Our starting design is an antibody Fv directed at the proteic killer suppression protein from Alphaproteobacteria. Every complex we discuss is a computed model, and every binding outcome is a prediction drawn from those models.

The target: MEISFGDARLCAVFNSFRLLCNSYGRDVAHSIIIRMGVLAAAPSLVTVPRKPPISLKAEEGTYSVTLARARRLRFQPWEKGNSASIELEKITAIEIIGVEA

The starting design: VH: EVQLVESGGGLVQPGGSLRLSCAASGFTFRRYWMNWVRQAPGKGLEWVGEIKKRTRSYTTHYAESVKGRFTISRDDSKNSLYLQMNSLKTEDTAVYYCARKRFIYKGGRAKIEFDFPWGQGTTVTVSS VL: DIVMTQTPLSLSVTPGQPASISCKSSQSLDEFSPLPPLNWVLQKPGQSPQRLIYEISKRYSGVPDRFSGSGSGTDFTLKISRVEAEDVGVYYCMQIFGPLTFGQGTKLEIK

Predicted complex (target, then binder):
């Protein structure tokens, strides 16, 4: 999928393993890299696993995947359609919102 | 074939108004932040302002020299960026350019995509 | 805002000789390593600006390899290994991380 950032500082942090470690700790930083690889390789959200360890979850028009330390990587689809009927297969571009507890 | 075509420049009196347009093609316009940059005759490049994308609520920021007088807007359905210029001053005389910017994850790394300039610009002359 | 300061503001070079242009930022750009957001453009006489260098050292397509960029922290340099007549114009550095800011420009002339 196409992945973007809405925040220049988040973009800078995700560009560096050192900055990811400083921001989130080593375990979370390592899991961010793995999850970013999964999201980048997926042609759409339909191919992102809903089962552990990735556990794709939908919440109020946003989505998240599991990170280390019970953290989650949250993102949103780029294409806003009828939110009640958006099919995961049609979500081919996403924007990273951030890292949550 | 990314293209940005600026238009709407002309001669205007001090205190007047003018609206510039930037027509975009060859890329997904709605996914980019957009910027206006200007160059006064014989002077350097000056940033005018920016407008963020829809997922950032189209938030705008302006250089102090134009704040309160200029308004940036965009219409993603028309792939168009606008600059409304009010209360024009002689120091607003310049060639105006638009530019695109985004923050992406590609090739296993995050990066900033920014290309300037793409177009020829549009000339605004503020003169009595 | 990050202020960009160029030196020299004017440079006169014999054809075939090297040229070097300095650009200093008011804040370190190293926090965005390995991809510092520092670009260079060239404005030839009577023309619009044109893209030259991105990410400190990467040439845009069609830019001759006699142009090279380098630097880190607050100190950045554009070098031309052998200046040609077509290289005359004004060179600007810019940072693209935050609100865009430009150096004042360096005018390159042929002796």
């Amino acid at each position: 999928m196409e992945i973007s950032f809405g925040d220049a500082r988040l973009c800078a942090v995700f560009n560096s393993f050192r900055l990811l470690c400083n921001s989130y700790g080593r375990d979370v930083a390592h899991s961010i890299i793995i999850r970013m690889g999964v999201l980048a390789a997926a042609p759409s959200l339909v191919t992102v696993p809903r089962k552990p360890p990735i556990s794709l979850k939908a919440e109020e028009g946003t989505y998240s995947v599991t990170l280390a330390r019970a953290r989650r990587l949250r993102f949103q689809p780029w294409e806003k359609g009828n939110s009640a009927s958006i099919e995961l297969e049609k979500i081919t571009a996403i924007e990273i919102i951030g890292v949550e507890a | 074939e990314v293209q940005l075509v600026e238009s709407g420049g002309g001669l205007v009196q001090p205190g007047g108004s003018l609206r510039l347009s930037c027509a975009a093609s060859g890329f997904t316009f709605r996914r980019y932040w957009m910027n206006w940059v200007r160059q006064a005759p014989g002077k350097g490049l000056e940033w005018v302002g920016e407008i963020k994308k829809r997922t950032r609520s189209y938030t705008t920021h302006y250089a102090e020299s134009v704040k309160g007088r200029f308004t940036i807007s965009r219409d993603d359905s028309k792939n168009s960026l606008y600059l409304q210029m009010n209360s024009l001053k002689t120091e607003d005389t310049a060639v105006y350019y638009c530019a695109r910017k985004r923050f992406i994850y590609k090739g296993g790394r995050a990066k900033i995509e920014f290309d300037f300039p793409w177009g020829q610009g549009t000339t605004v002359t503020v003169s009595s | 805002d990050i202020v960009m300061t160029q030196t020299p503001l004017s440079l006169s070079v014999t054809p075939g000789q090297p040229a070097s242009i300095s650009c200093k930022s008011s804040q370190s750009l190293d926090e965005f390593s390995p991809l510092p957001p520092l670009n260079w453009v060239l404005q030839k006489p009577g023309q619009s600006p044109q893209r030259l260098i991105y990410e400190i050292s990467k040439r845009y397509s069609g830019v001759p390899d006699r142009f090279s960029g380098s630097g880190s922290g607050t100190d950045f340099t554009l070098k031309i290994s052998r200046v040609e007549a077509e290289d005359v114009g004004v060179y600007y550095c810019m940072q693209i991380f935050g609100p865009l800011t430009f150096g004042q420009g360096t005018k390159l002339e042929i002796k």

Numbering runs sequentially along each chain. Binder residues are marked heavy or light, and all others belong to the target.

The third heavy loop lies along a target strand, pairing backbones through heavy F103 with F5 and heavy Y105 with I3, while heavy A110 tucks in near C11 and N15. Basic heavy-chain side chains form salt bridges with E2, E79 and E95, and the light chain rests against helical residues A8, A12 and N15.

## Variant 1

With heavy F103->M + heavy Y105->L, the design is predicted to bind far worse. Both backbone pairings survive and methionine keeps the old packing, but leucine no longer reaches F5 or M36. That points toward the missing tyrosine, though the changes are not separated.

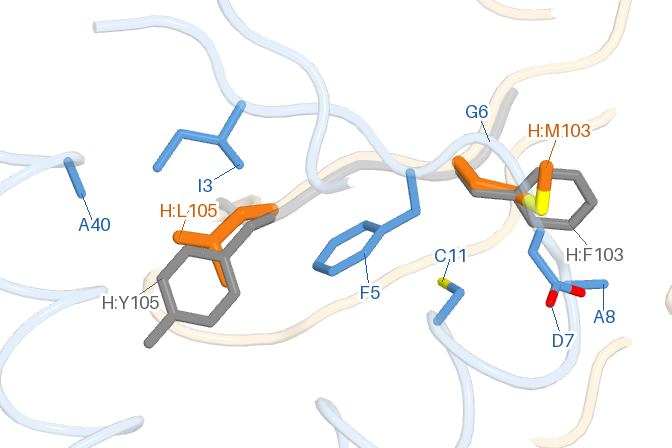
Heavy F103->M + heavy Y105->L, with old side chains gray, new ones orange, and target residues including I3, F5, A8 and C11 blue. Each close-up shows one of several predicted models, with close polar atoms joined by dashes; the discussion ignores those that don't recur across predictions.

## Variant 2

Heavy R31->I leaves predicted binding about the same. Isoleucine still lies against W78 but gives up the salt bridges to E2 and E79, which therefore seem dispensable.

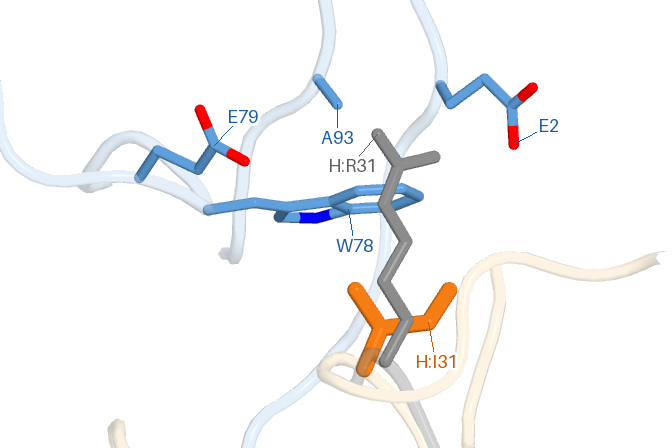
Heavy R31->I beside target E2, W78 and E79.

## Variant 3

For heavy R30->H + heavy R56->H, the predicted effect is negative. Heavy H30 loses the salt bridge to E79, and heavy H56 holds on to G6 but trades its E95 salt bridge for a hydrogen bond. Mostly neutral histidine may suit these acids less well, but we cannot say which change matters.

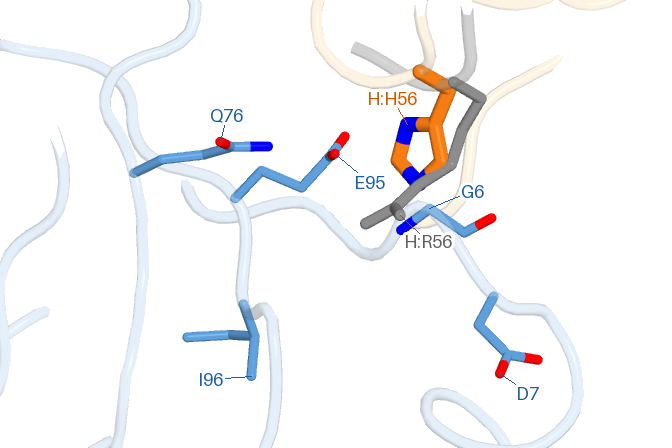
Heavy R56->H near target G6 and E95.

## Variant 4

Heavy I104->M makes the modelled interaction much weaker. The isoleucine only grazes the target, yet with methionine the complex has no reliable arrangement. Contacts do not explain this; perhaps the branched side chain helps shape the loop.

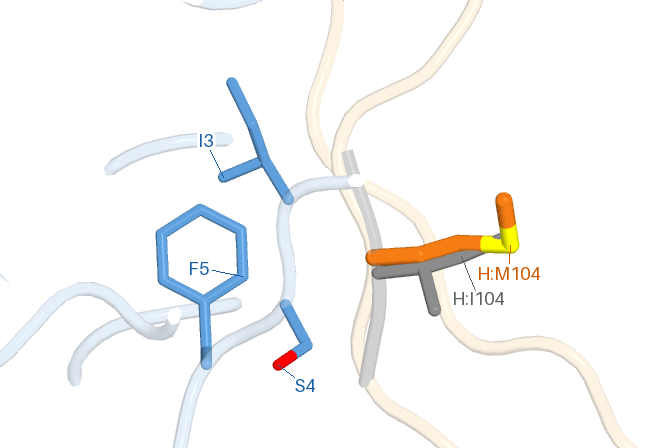
Heavy I104->M alongside target I3, S4 and F5.

## Variant 5

Reversing a charge with heavy R109->E weakens the modelled interaction. Either side chain merely brushes N15, so direct contact offers no clear reason.

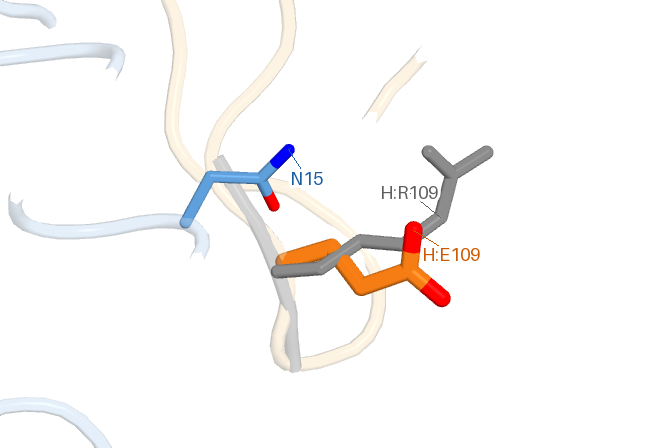
Heavy R109->E next to target N15.

## Variant 6

Heavy F103->Y is predicted to bind better, and this variant replaces the start as the best design so far. Tyrosine keeps the backbone pairing and the packing against F5, A8 and C11. Its hydroxyl has no evident partner, but light L35 now settles against C11 and A12, so the benefit may be indirect.

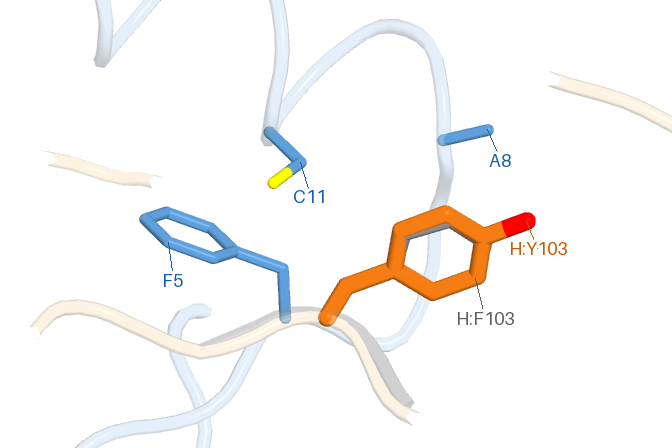
Heavy F103->Y among target F5, A8 and C11.

## Variant 7

On that background, heavy Y105->R has a strongly negative predicted effect. The tyrosine sits against I3, F5, M36 and A40, whereas the arginine variant cannot be placed with confidence. A charged group is probably unwelcome in so hydrophobic a patch.

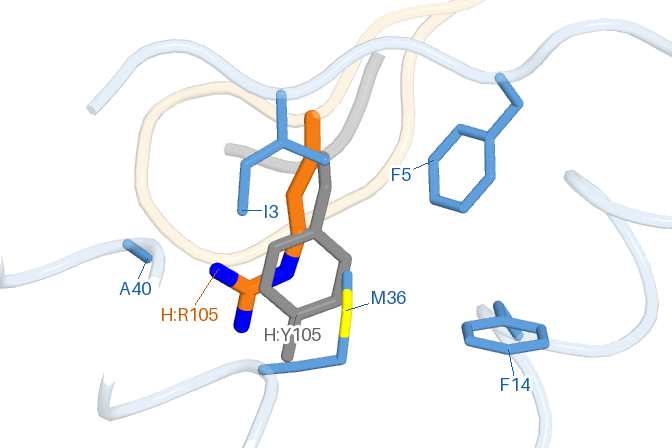
Heavy Y105->R with target I3, F5, M36 and A40.

## Variant 8

Heavy R30->S + heavy R54->K makes little difference to predicted binding. Serine exchanges the E79 salt bridge for contact with W78. Lysine loses a hydrogen bond to the W78 backbone but also escapes the like charge of K80, so gains and losses may cancel.

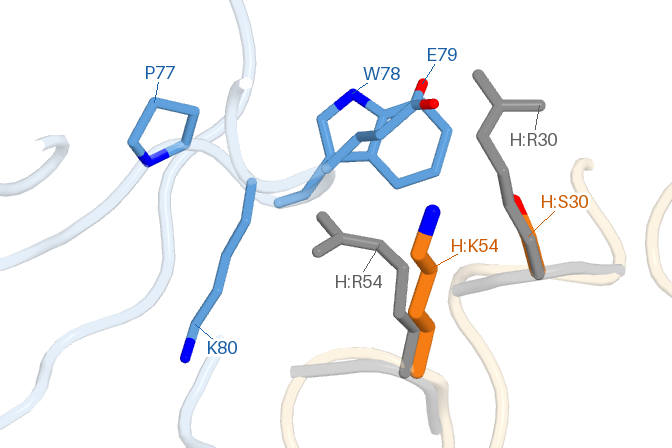
Heavy R30->S + heavy R54->K around target W78, E79 and K80.

## Variant 9

The modelled interaction gets far weaker with heavy K53->I + heavy Y105->L. Isoleucine forfeits the lysine's salt bridge to E95 and its hydrogen bonds to S4 and F5. Leucine again keeps only I3 from the hydrophobic patch, making it a recurring suspect, although either change could contribute.

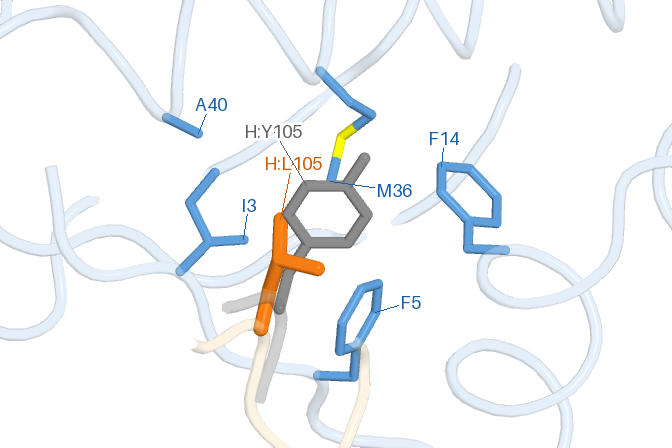
Heavy Y105->L facing target I3, F5 and M36.

## Variant 10

With heavy R54->L, the predicted effect is roughly neutral. Leucine makes no lasting target contact, so the arginine's hydrogen bond to W78, possibly offset by repulsion from K80, appears to add little.

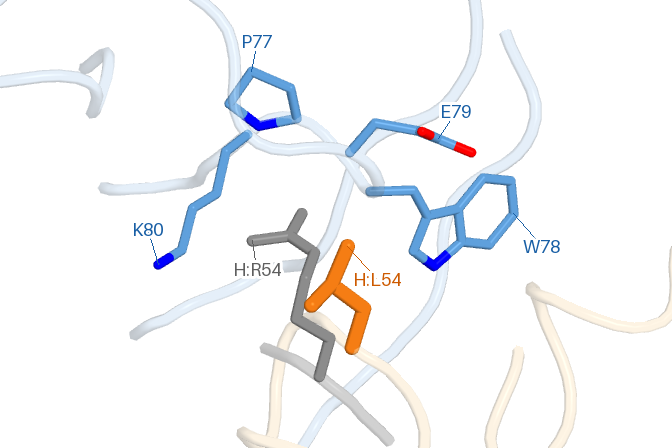
Heavy R54->L by target W78, E79 and K80.

## Variant 11

Heavy A110->H is predicted to bind much worse. Alanine fits against F5, C11 and N15, with its backbone hydrogen-bonded to N15. With histidine no dependable pose emerges, which suggests there is too little room for a ring.

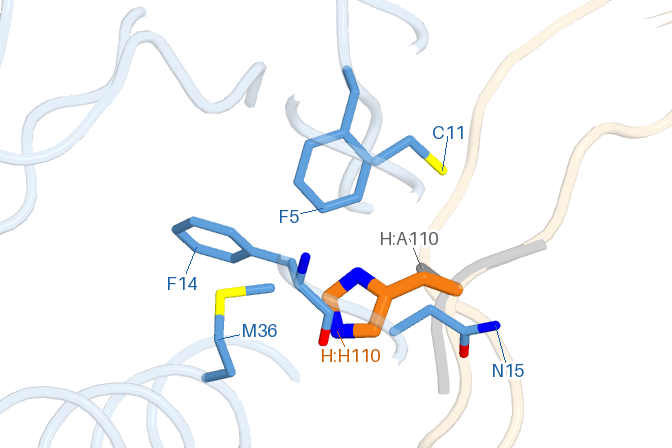
Heavy A110->H amid target F5, C11 and N15.

## Variant 12

Introducing acids through heavy R56->D + heavy Y105->E greatly weakens the modelled interaction. The old residues engage G6 and the hydrophobic patch, while the variant's placement is uncertain. Aspartate near E95 and glutamate among nonpolar side chains are both plausible liabilities.

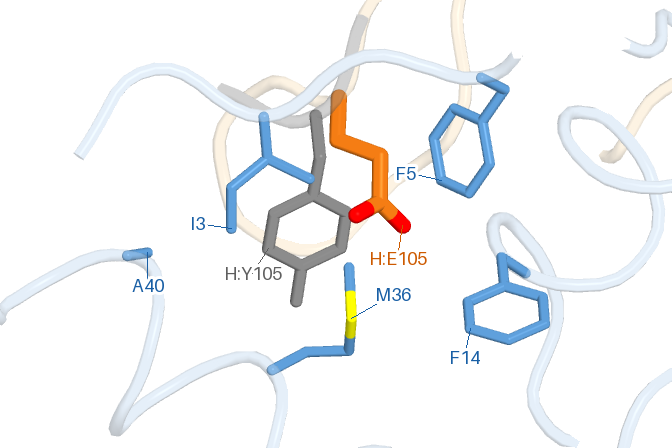
Heavy Y105->E, laid onto the earlier design's pose, with target I3, F5 and M36.

## Variant 13

For heavy Y105->N, the predicted effect is sharply negative, and the model finds no convincing way to seat the binder. Asparagine is neutral, so charge cannot be the whole story here. The likelier common thread is losing a large ring that spans I3, F5 and M36.

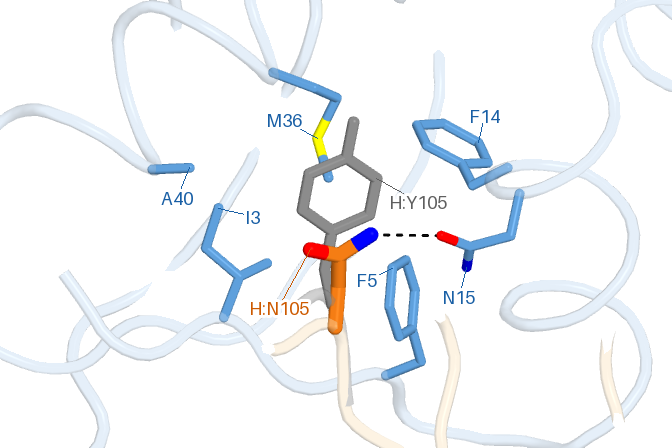
Heavy Y105->N near target I3, F5 and M36.

## Variant 14

Combine heavy Y105->V + light F32->W, and the design is predicted to bind far worse. Where the original rings meet the hydrophobic patch and R9, respectively, we now have no trustworthy geometry to inspect. Valine may be too short despite being nonpolar, but the tryptophan could share the blame.

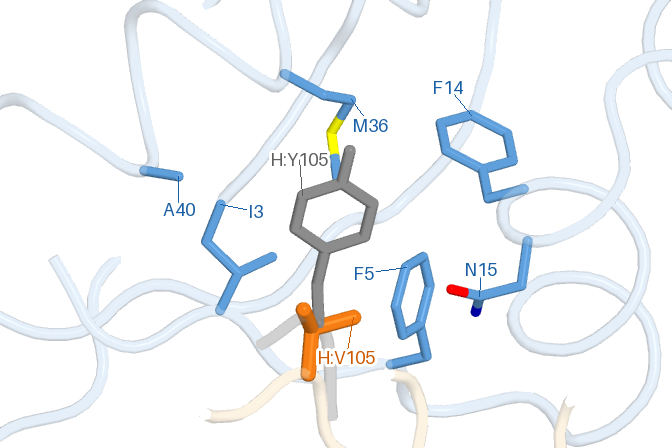
Heavy Y105->V opposite target I3, F5 and M36.

## Variant 15

After heavy R31->K + light L35->K, the modelled interaction is essentially unchanged. Heavy K31 preserves the E2 salt bridge and the contact with W78. Light K35 lets go of C11, A12 and N15, which cautions us against giving the leucine's packing too much credit.

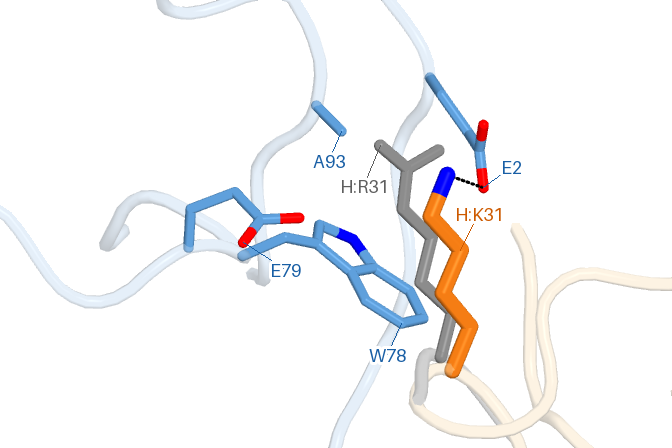
Heavy R31->K beside target E2 and W78.

## Variant 16

Heavy R102->E is predicted to bind about as well as the best design so far. The salt bridge to E2 gives way to contact with S4, and light L35 loses its packing on the helix. Once more, pairing with E2 looks optional.

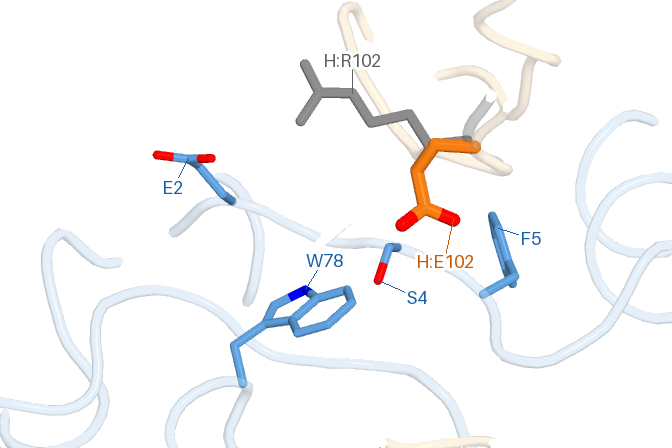
Heavy R102->E near target E2 and S4.

## Variant 17

With heavy K53->S + light P34->S, the modelled interaction gets stronger, and both changes are kept. Heavy S53 stays against W78 but drops the lysine's bonds to S4, F5 and E95. Light S34 retains N15, leaves S16 and adds a hydrogen bond to the A12 backbone, while light E31 gains a salt bridge to R9. A better polar fit along the helix may outweigh the losses, though neither serine is tested alone.

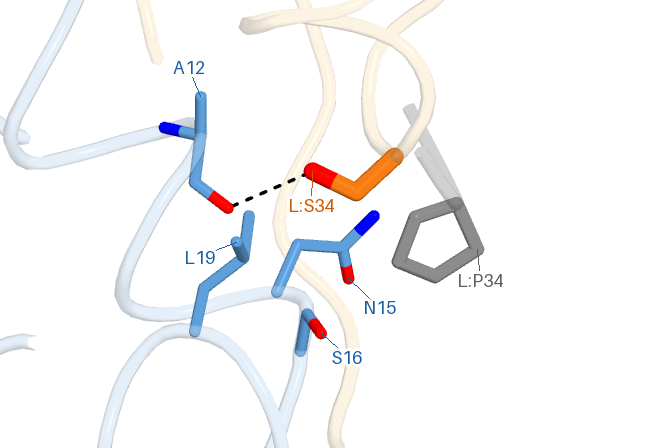
Light P34->S with target A12, N15 and S16.

## The resulting design

The best design overall carries heavy K53->S + heavy F103->Y + light P34->S. It is predicted to bind far better than the start, and its interface is modelled with confidence.

Its sequence: VH: EVQLVESGGGLVQPGGSLRLSCAASGFTFRRYWMNWVRQAPGKGLEWVGEIKSRTRSYTTHYAESVKGRFTISRDDSKNSLYLQMNSLKTEDTAVYYCARKRYIYKGGRAKIEFDFPWGQGTTVTVSS VL: DIVMTQTPLSLSVTPGQPASISCKSSQSLDEFSSLPPLNWVLQKPGQSPQRLIYEISKRYSGVPDRFSGSGSGTDFTLKISRVEAEDVGVYYCMQIFGPLTFGQGTKLEIK

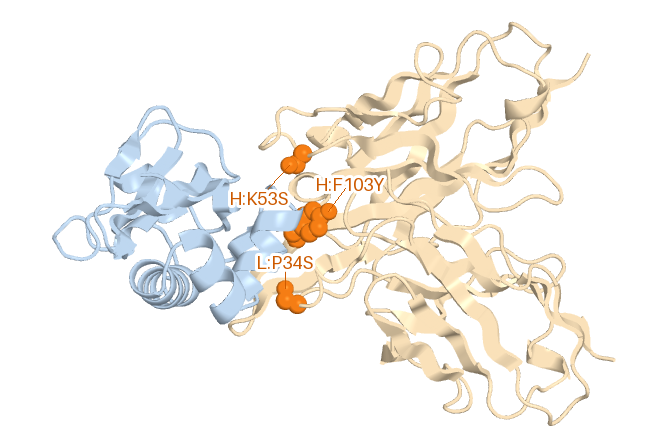
The whole final complex, with the target pale blue, the binder pale orange, and side chains that differ from the start as orange spheres.

So what does this target want from a binder? Above all, the predictions favor a third heavy loop that pairs backbones with I3 and F5 and covers the neighbouring hydrophobic surface. That means tyrosine at heavy 103, the large aromatic ring of heavy Y105, branched heavy I104 between them, and a small residue like alanine at heavy 110. Around this core, they favor serines at heavy 53 and light 34, taken together.

Heavy 31, 54 and 102 tolerate the replacements tried, so a salt bridge or hydrogen bond in a model need not be essential. Arginine remains the safer choice at heavy 56, though it is only ever replaced alongside another change. The predictions argue against shrinking or charging heavy 105, adding bulk at heavy 110, and placing methionine at heavy 104 or an acid at heavy 109.